The target is a restriction endonuclease type IV Mrr domain-containing protein from a Thermoprotei archaeon, possibly a single domain of it. The site consists mainly of β-strands and adjoining loops, where hydrophobic side chains lie among charged ones.

Target sequence: MSIEVAKKVRFFLERKGFNVSSPGFLKGSSGVEHNFDIVAVKRNRMLCIDIQKNDPYIDCLSAYLKAVDISEKKVIFVCRKEVQNLIPRDILDHLDLILYSDTENLLEKLNEKIQ

Starting nanobody (VHH): QVQLVESGGGLVQAGGSLRLSCAVSGRTSGIDAVGWFRQAPGKEREFVATISWSSGRTLYADSVKGRFTISRDTAKNMVFLQMNSLKIEDTALYYCAVQVDSKVSSYVLESDYNYWGQGTQVTVSS

Predicted structure:
């Protein structure tokens, strides 16, 4: 399921002109290299995207900790809307969240963030 | 200062192979990554491949994935780009670039690379 979502997000971003690595990685200020499901780059714009796979709470905290280490870059955590009650609310100062109901809804919200 | 010297460019038929080399010299402490970029006539310079110096991990542009392989020799401060199954659209001036002393690095952004070579021409004929 998450692999299919990642494929669709990748194709969408490629059509918008991004250079996409899926999976991708980048070095944070700690010196640690962090993995993301998608790293997409266009000119001076960079998106780092993690897609919920297992436990929404653990996956979200993982994305948040990576976002803290790369604070000048935009990290987006993508999660199904039905599990939103499991997402810690205190972490949004460094992390963007997309809650989606289906693929079309996800891509609409992603499109709004890349404007 | 860091100096970069590319070699290995040339003329090759479509479907052929070519191996580019990049020698990195000068003040080489603090290298984060060494990468290859290319510029075709009338086009913007674009990312091709990069290798993280500390981890050896690699990233590739989608257009070359599966055909090109980047590798390194850290003892000799050399980086190589093996280019297989070459296409006419691979024709370009190929630049080696090095990223040093970065706090946060995408590895794929041209603007994050501090030092650049003069380039080596690759021409793919039909």
């Amino acid at each position: 399921m998450s692999i299919e979502v990642a494929k669709k997000v990748r194709f969408f971003l490629e059509r918008k002109g991004f250079n996409v690595s899926s999976p991708g990685f980048l070095k944070g200020s700690s010196g640690v290299e962090h993995n993301f499901d998608i790293v997409a780059v266009k000119r001076n714009r960079m998106l780092c995207i993690d897609i919920q796979k297992n436990d929404p709470y653990i996956d979200c905290l993982s994305a948040y900790l990576k976002a803290v280490d790369i604070s000048e870059k935009k990290v987006i955590f993508v999660c199904r809307k039905e599990v939103q009650n499991l997402i810690p609310r205190d972490i949004l100062d460094h992390l963007d969240l997309i809650l989606y109901s289906d693929t079309e809804n996800l891509l609409e919200k992603l499109n709004e963030k890349i404007q | 200062q860091v100096q970069l010297v590319e070699s290995g460019g040339g003329l090759v038929q479509a479907g052929g192979s070519l191996r580019l080399s990049c020698a990195v010299s000068g003040r080489t402490s603090g290298i984060d990554a060494v990468g290859w970029f290319r510029q075709a006539p009338g086009k913007e310079r674009e990312f091709v491949a990069t290798i993280s110096w500390s981890s050896g991990r690699t990233l590739y542009a989608d257009s070359v994935k599966g055909r090109f392989t980047i590798s390194r020799d850290t003892a000799k401060n050399m980086v190589f780009l093996q280019m297989n199954s070459l296409k006419i659209e691979d024709t370009a001036l190929y630049y080696c670039a090095v990223q040093v002393d970065s706090k946060v690095s995408s590895y794929v952004l041209e603007s994050d690379y501090n030092y650049w070579g003069q380039g080596t021409q690759v021409t793919v004929s039909s």

All structures and effects described here are computed, and none rests on a binding measurement. Numbering is sequential along each chain and follows no antibody scheme. Residues belong to the binder unless labelled as the target's. Each design modifies the incumbent, the best design so far.

## Design 1: S105A, S106P

In CDR3, S105 forms a backbone-to-backbone hydrogen bond with target K27, and S106 rests against target M46. Predicted affinity is far lower, and no reliable pose emerges. Proline may distort the backbone beside that bond, although its effect is not isolated.

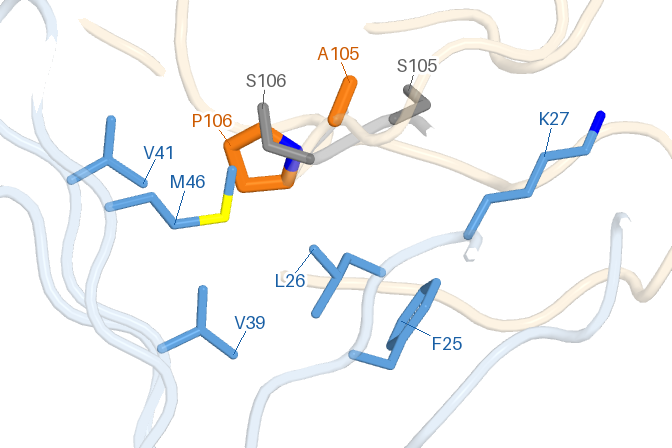
S105A and S106P near target K27 and M46, with old side chains gray, new ones orange and target residues blue. Only one of the repeated predictions is pictured each time, with dashes for its possible hydrogen bonds; some don't hold up in repeat predictions, and the text doesn't count them.

## Design 2: S52A, L109N

S52 in CDR2 hydrogen-bonds to target E33, while L109 in CDR3 contacts target V41. The pair is computed to be strongly unfavorable, leaving the binding mode uncertain. Polar asparagine may be a poor partner for the target's valine.

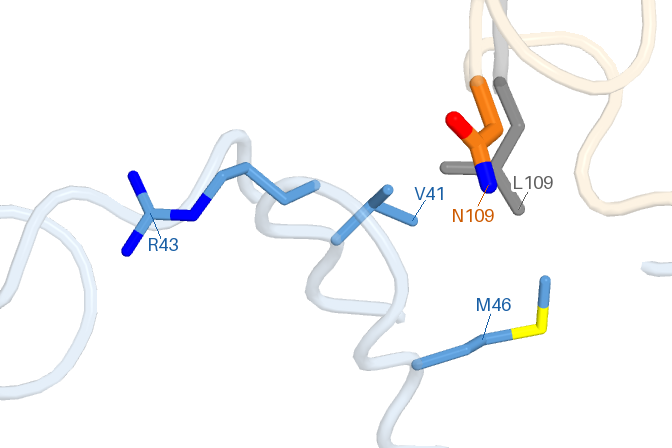
L109N beside target V41, R43 and M46.

## Design 3: L59Y, Y107R

L59 in CDR2 touches target F25; Y107 in CDR3 lies against target F25, L26, K27 and E33, hydrogen-bonding to the last. The design is predicted to bind far worse and cannot be placed confidently. Arginine could pair with glutamate but probably cannot reproduce the ring's packing.

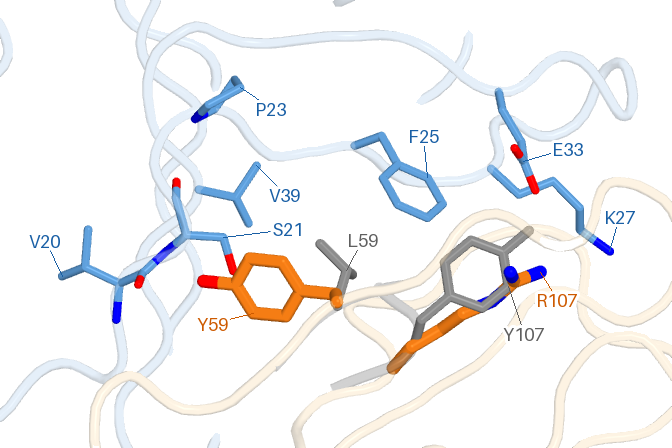
L59Y and Y107R overlaid on the incumbent's pose, near target F25, K27 and E33.

## Design 4: S55Y, L59M

Within CDR2, S55 hydrogen-bonds to target E33 and L59 meets target F25. The predicted effect is negative. The new contacts are uncertain, but tyrosine's bulk or methionine's flexibility could be responsible.

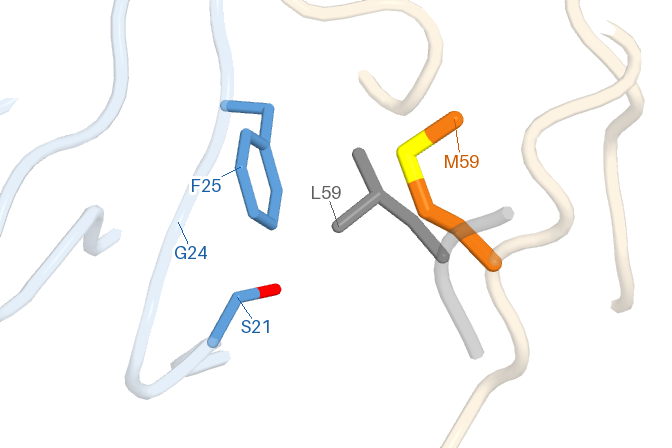
L59M near target S21, G24 and F25.

## Design 5: K103L, Y107D

K103 in CDR3 only grazes target K27, G28 and S29, whereas Y107 engages target F25 through K27 and E33. Predicted affinity is much lower, with no dependable pose. Aspartate removes the ring and may repel target E33.

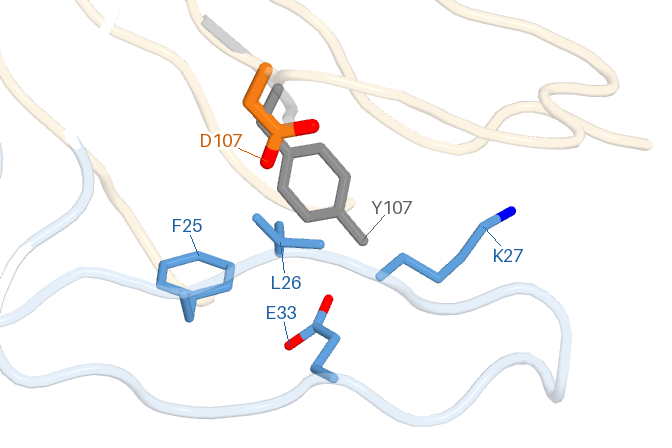
Y107D overlaid on the incumbent's pose, near target F25 and E33.

## Design 6: S52V, L109F

These substitutions replace the hydroxyl bonded to target E33 and the leucine against target V41. Together they are computed to be highly unfavorable. The pose is unresolved, though phenylalanine may fit poorly in leucine's place.

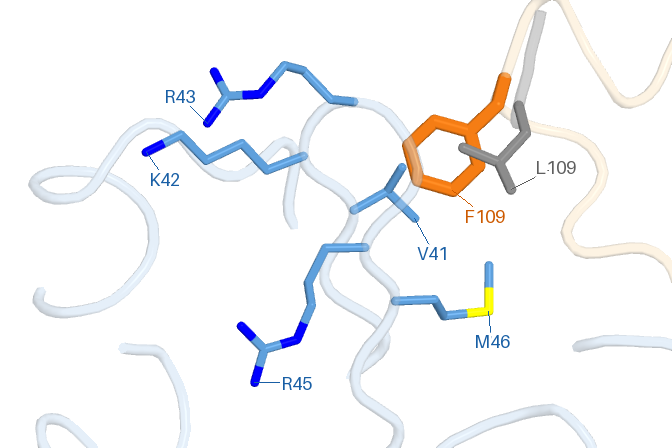
L109F superimposed on the incumbent's pose, beside target V41 and M46.

## Design 7: R57S, S106L

R57 in CDR2 lies on target F25, forms a salt bridge with target E33 and hydrogen-bonds to target N35; S106 touches target M46. The variant is predicted to bind much worse, and its placement is unclear. Serine is presumably too short to maintain arginine's interactions.

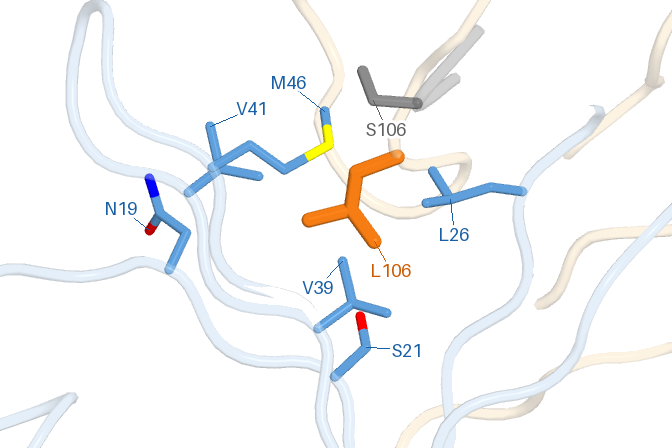
S106L near target L26, V41 and M46.

## Design 8: V104H, V108L

In CDR3, V104 contacts target G28, S29 and K73, and V108 contacts target V41. Predicted affinity is far higher, and this design becomes the incumbent.

H104 retains target G28 and S29, while L108 reaches target V39 as well as V41. Framework F47 and Y60 gain backbone hydrogen bonds to target N19 and S21, respectively, and L59 picks up target G24. S102 loses its bond to target K27, and Y107 its packing against target E33. A shift that engages the framework may explain the gain, which neither substitution can claim alone.

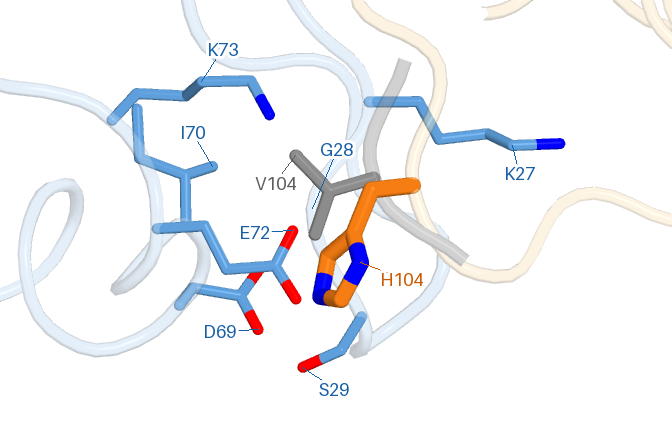
V104H near target G28, S29 and K73.

## Design 9: Y107F, L109A

Y107 hydrogen-bonds to target E33, and L109 now touches target V41, N44 and M46. The predicted effect is strongly negative. F107 still covers target F25, L26 and K27 but lacks the hydrogen bond, and A109 hardly reaches target V41. The F47 and Y60 bonds and framework D62's contact with target V20 disappear, although the S102 bond returns. Loss of the hydroxyl, the leucine's bulk or both probably loosens the interface.

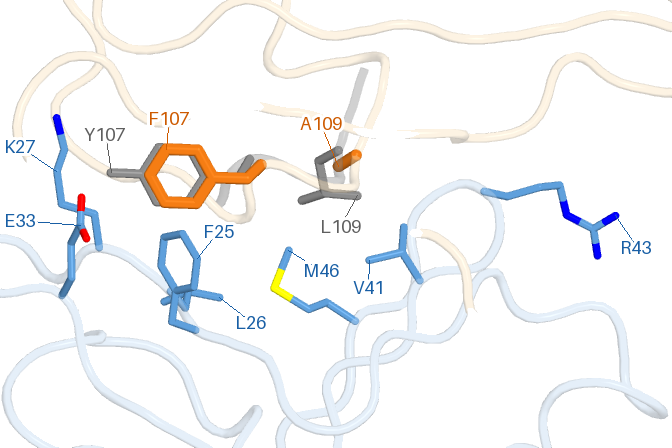
Y107F and L109A near target F25, E33 and V41.

## Design 10: S106F, Y107V

S106 adjoins target M46, and Y107 spans target F25 through K27 while bonding to target E33. This design is predicted to bind far worse and yields no trustworthy pose. Valine offers neither ring nor hydroxyl, a plausible cause.

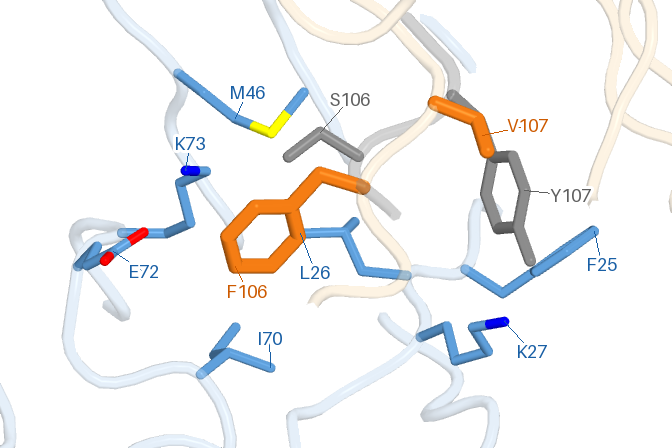
S106F and Y107V overlaid on the incumbent's pose, near target F25, L26 and M46.

## Design 11: S52V, S106R

S52 hydrogen-bonds to target E33, and S106 sits against target M46. The combination is computed to be favorable, and both substitutions are carried forward.

V52 lies against target F25, while R106 keeps target M46 and adds a salt bridge to target E72. S102 regains its bond to target K27, but S55 loses its bond to target E33 and Y107 its contact with target K27. The new packing and charge pairing apparently outweigh these losses. Since S52V also appears in design 6, the result there probably reflects L109F or the different background.

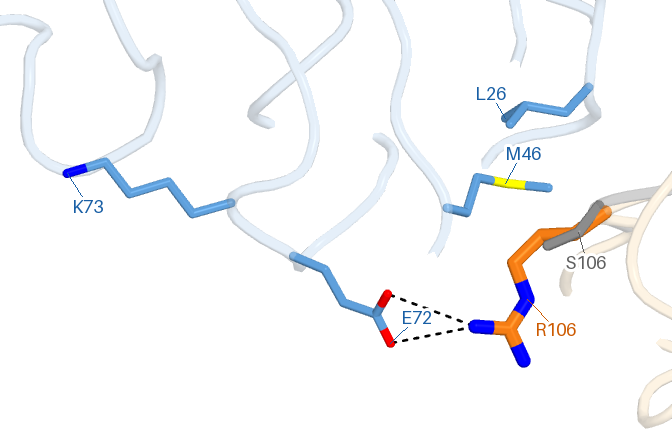
S106R near target L26, M46 and E72.

## Design 12: R57Y, S105F

R57 engages target F25, E33 and N35; S105 touches target K27 and pairs with its backbone. Predicted affinity is far lower, and the geometry is uncertain. Tyrosine cannot form the salt bridge, and phenylalanine may crowd the backbone pairing.

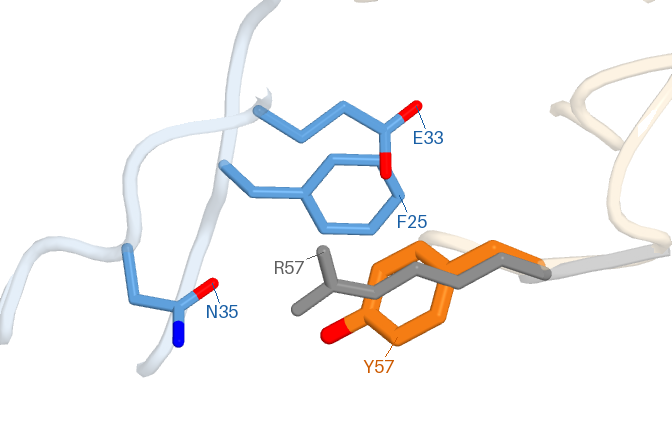
R57Y superimposed on the incumbent's pose, beside target F25, E33 and N35.

## Design 13: R57W, Y107S

Both original residues rest on target F25 and make polar contacts with target E33. The predicted effect is large and negative, with no credible pose. Removing both partners of that glutamate together is a likely cause.

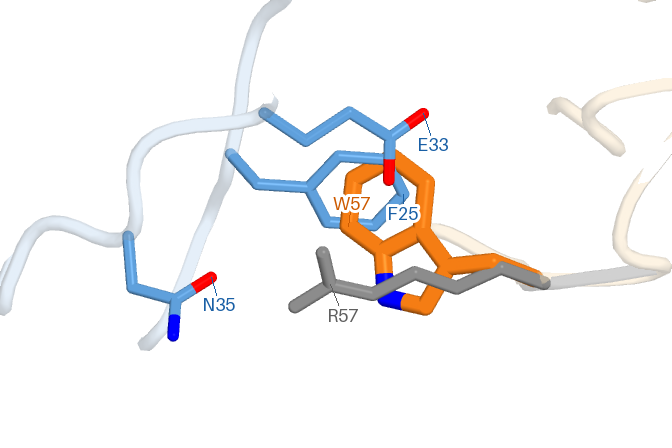
R57W overlaid on the incumbent's pose, near target F25, E33 and N35.

## Design 14: L108F, L109V

L108 contacts target S21, V39 and V41, and L109 contacts target N44. The variant is predicted to bind much worse. Its contacts cannot be assigned, but both replacements are hydrophobic, which suggests that shape matters here.

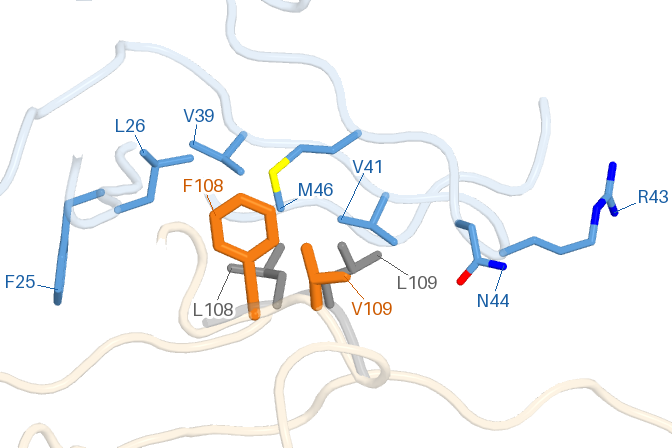
L108F and L109V overlaid on the incumbent's pose, near target V39, V41 and N44.

## Design 15: R106V, L108E

R106 touches target M46 and pairs with target E72, while L108 covers target S21, V39 and V41. The change is computed to be very unfavorable, and the pose is undetermined. Valine forfeits the salt bridge, and glutamate would probably press a charge against nonpolar surface.

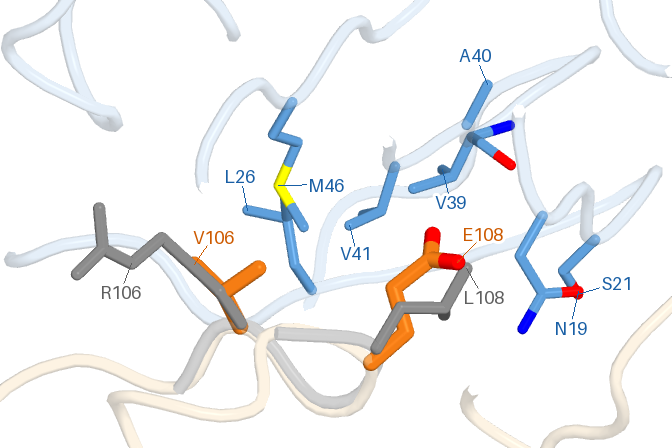
R106V and L108E superimposed on the incumbent's pose, near target V39, V41 and M46.

## Design 16: L59I, R106K

L59 lies against target G24 and F25, and R106 against target M46 and E72. Predicted affinity is much lower. No reliable pose is available, so contacts do not explain why such conservative substitutions cost so much.

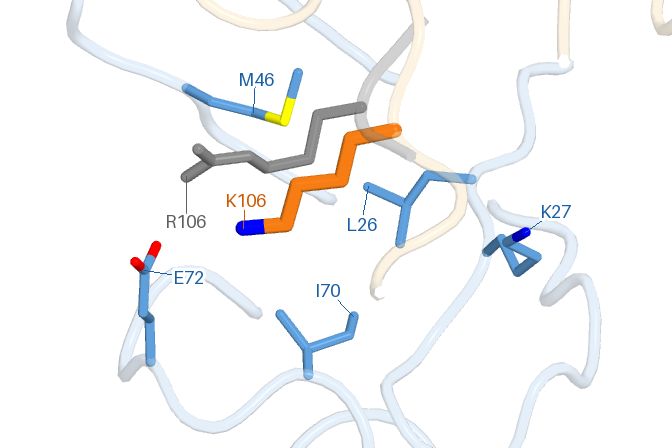
R106K overlaid on the incumbent's pose, near target M46 and E72.

## Design 17: H104V, L108V

H104 touches target G28, and L108 touches target S21, V39 and V41. With both starting valines restored, the design is predicted to bind better and becomes the incumbent.

V104 contacts target G28, S29 and I70, and V108 contacts target V39, V41 and M46. R106 adds target L26, and L109 regains target V41 and M46. Reversing design 8 is thus favored once V52 and R106 are present, perhaps because smaller side chains now let CDR3 settle more closely.

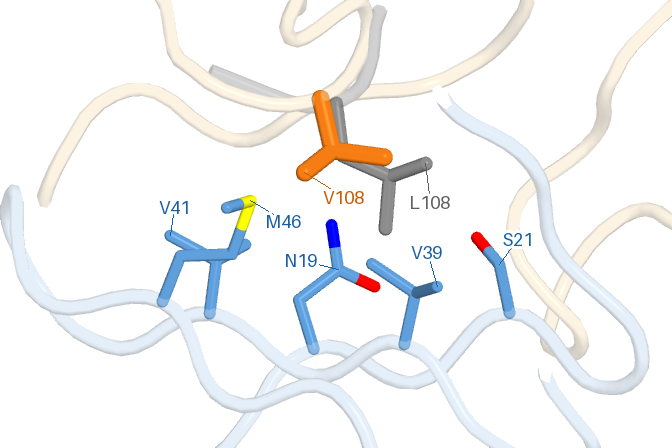
L108V near target V39, V41 and M46.

## Design 18: V104Y, Y107S

V104 meets target G28, S29 and I70; Y107 covers target F25 through K27 and bonds to target E33. The predicted effect is strongly negative, with no secure placement. Losing the tyrosine at 107 probably contributes, and added bulk at 104 may too.

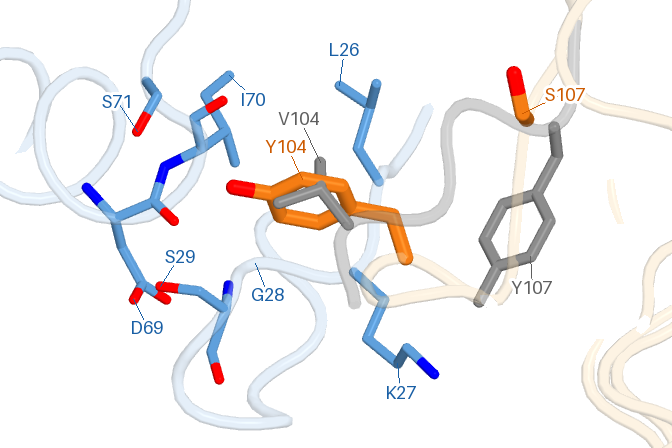
V104Y and Y107S overlaid on the incumbent's pose, near target K27, G28, S29 and I70.

## What the predictions favor

The best design overall is design 17: QVQLVESGGGLVQAGGSLRLSCAVSGRTSGIDAVGWFRQAPGKEREFVATIVWSSGRTLYADSVKGRFTISRDTAKNMVFLQMNSLKIEDTALYYCAVQVDSKVSRYVLESDYNYWGQGTQVTVSS

It differs from the start only by S52V and S106R, has a confidently modelled interface, and is predicted to bind far better.

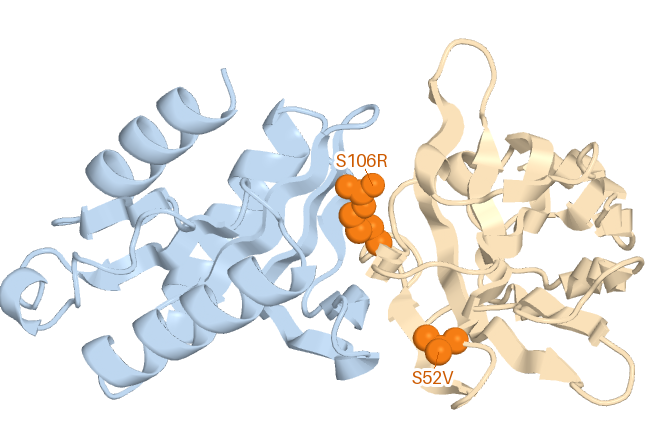
The final complex, with the target pale blue, the binder pale orange and the S52V and S106R side chains as orange spheres.

Around target F25 and E33, the predictions favor side chains that combine packing with polar bonding, namely R57 and Y107, supported by aliphatic V52 and L59. Target K27 is held by a salt bridge from D32 in CDR1 and backbone hydrogen bonds from S102 and S105. At 106, arginine supplies length for target L26 and M46 and charge for target E72.

The target's V39, V41 and M46 patch suits valine or leucine at 108 and leucine at 109. Alongside V52 and R106, the preferred pair at 104 and 108 is two valines. The framework extends the interface along target N19 through S22, and its E44 pairs with target R43.

The predictions argue against replacing R57, L59, Y107 or L109, altering S105, placing proline at 106, or placing an acidic or aromatic residue at 108. Because all substitutions come in pairs, these single-position preferences remain inferences and can depend on the surrounding sequence.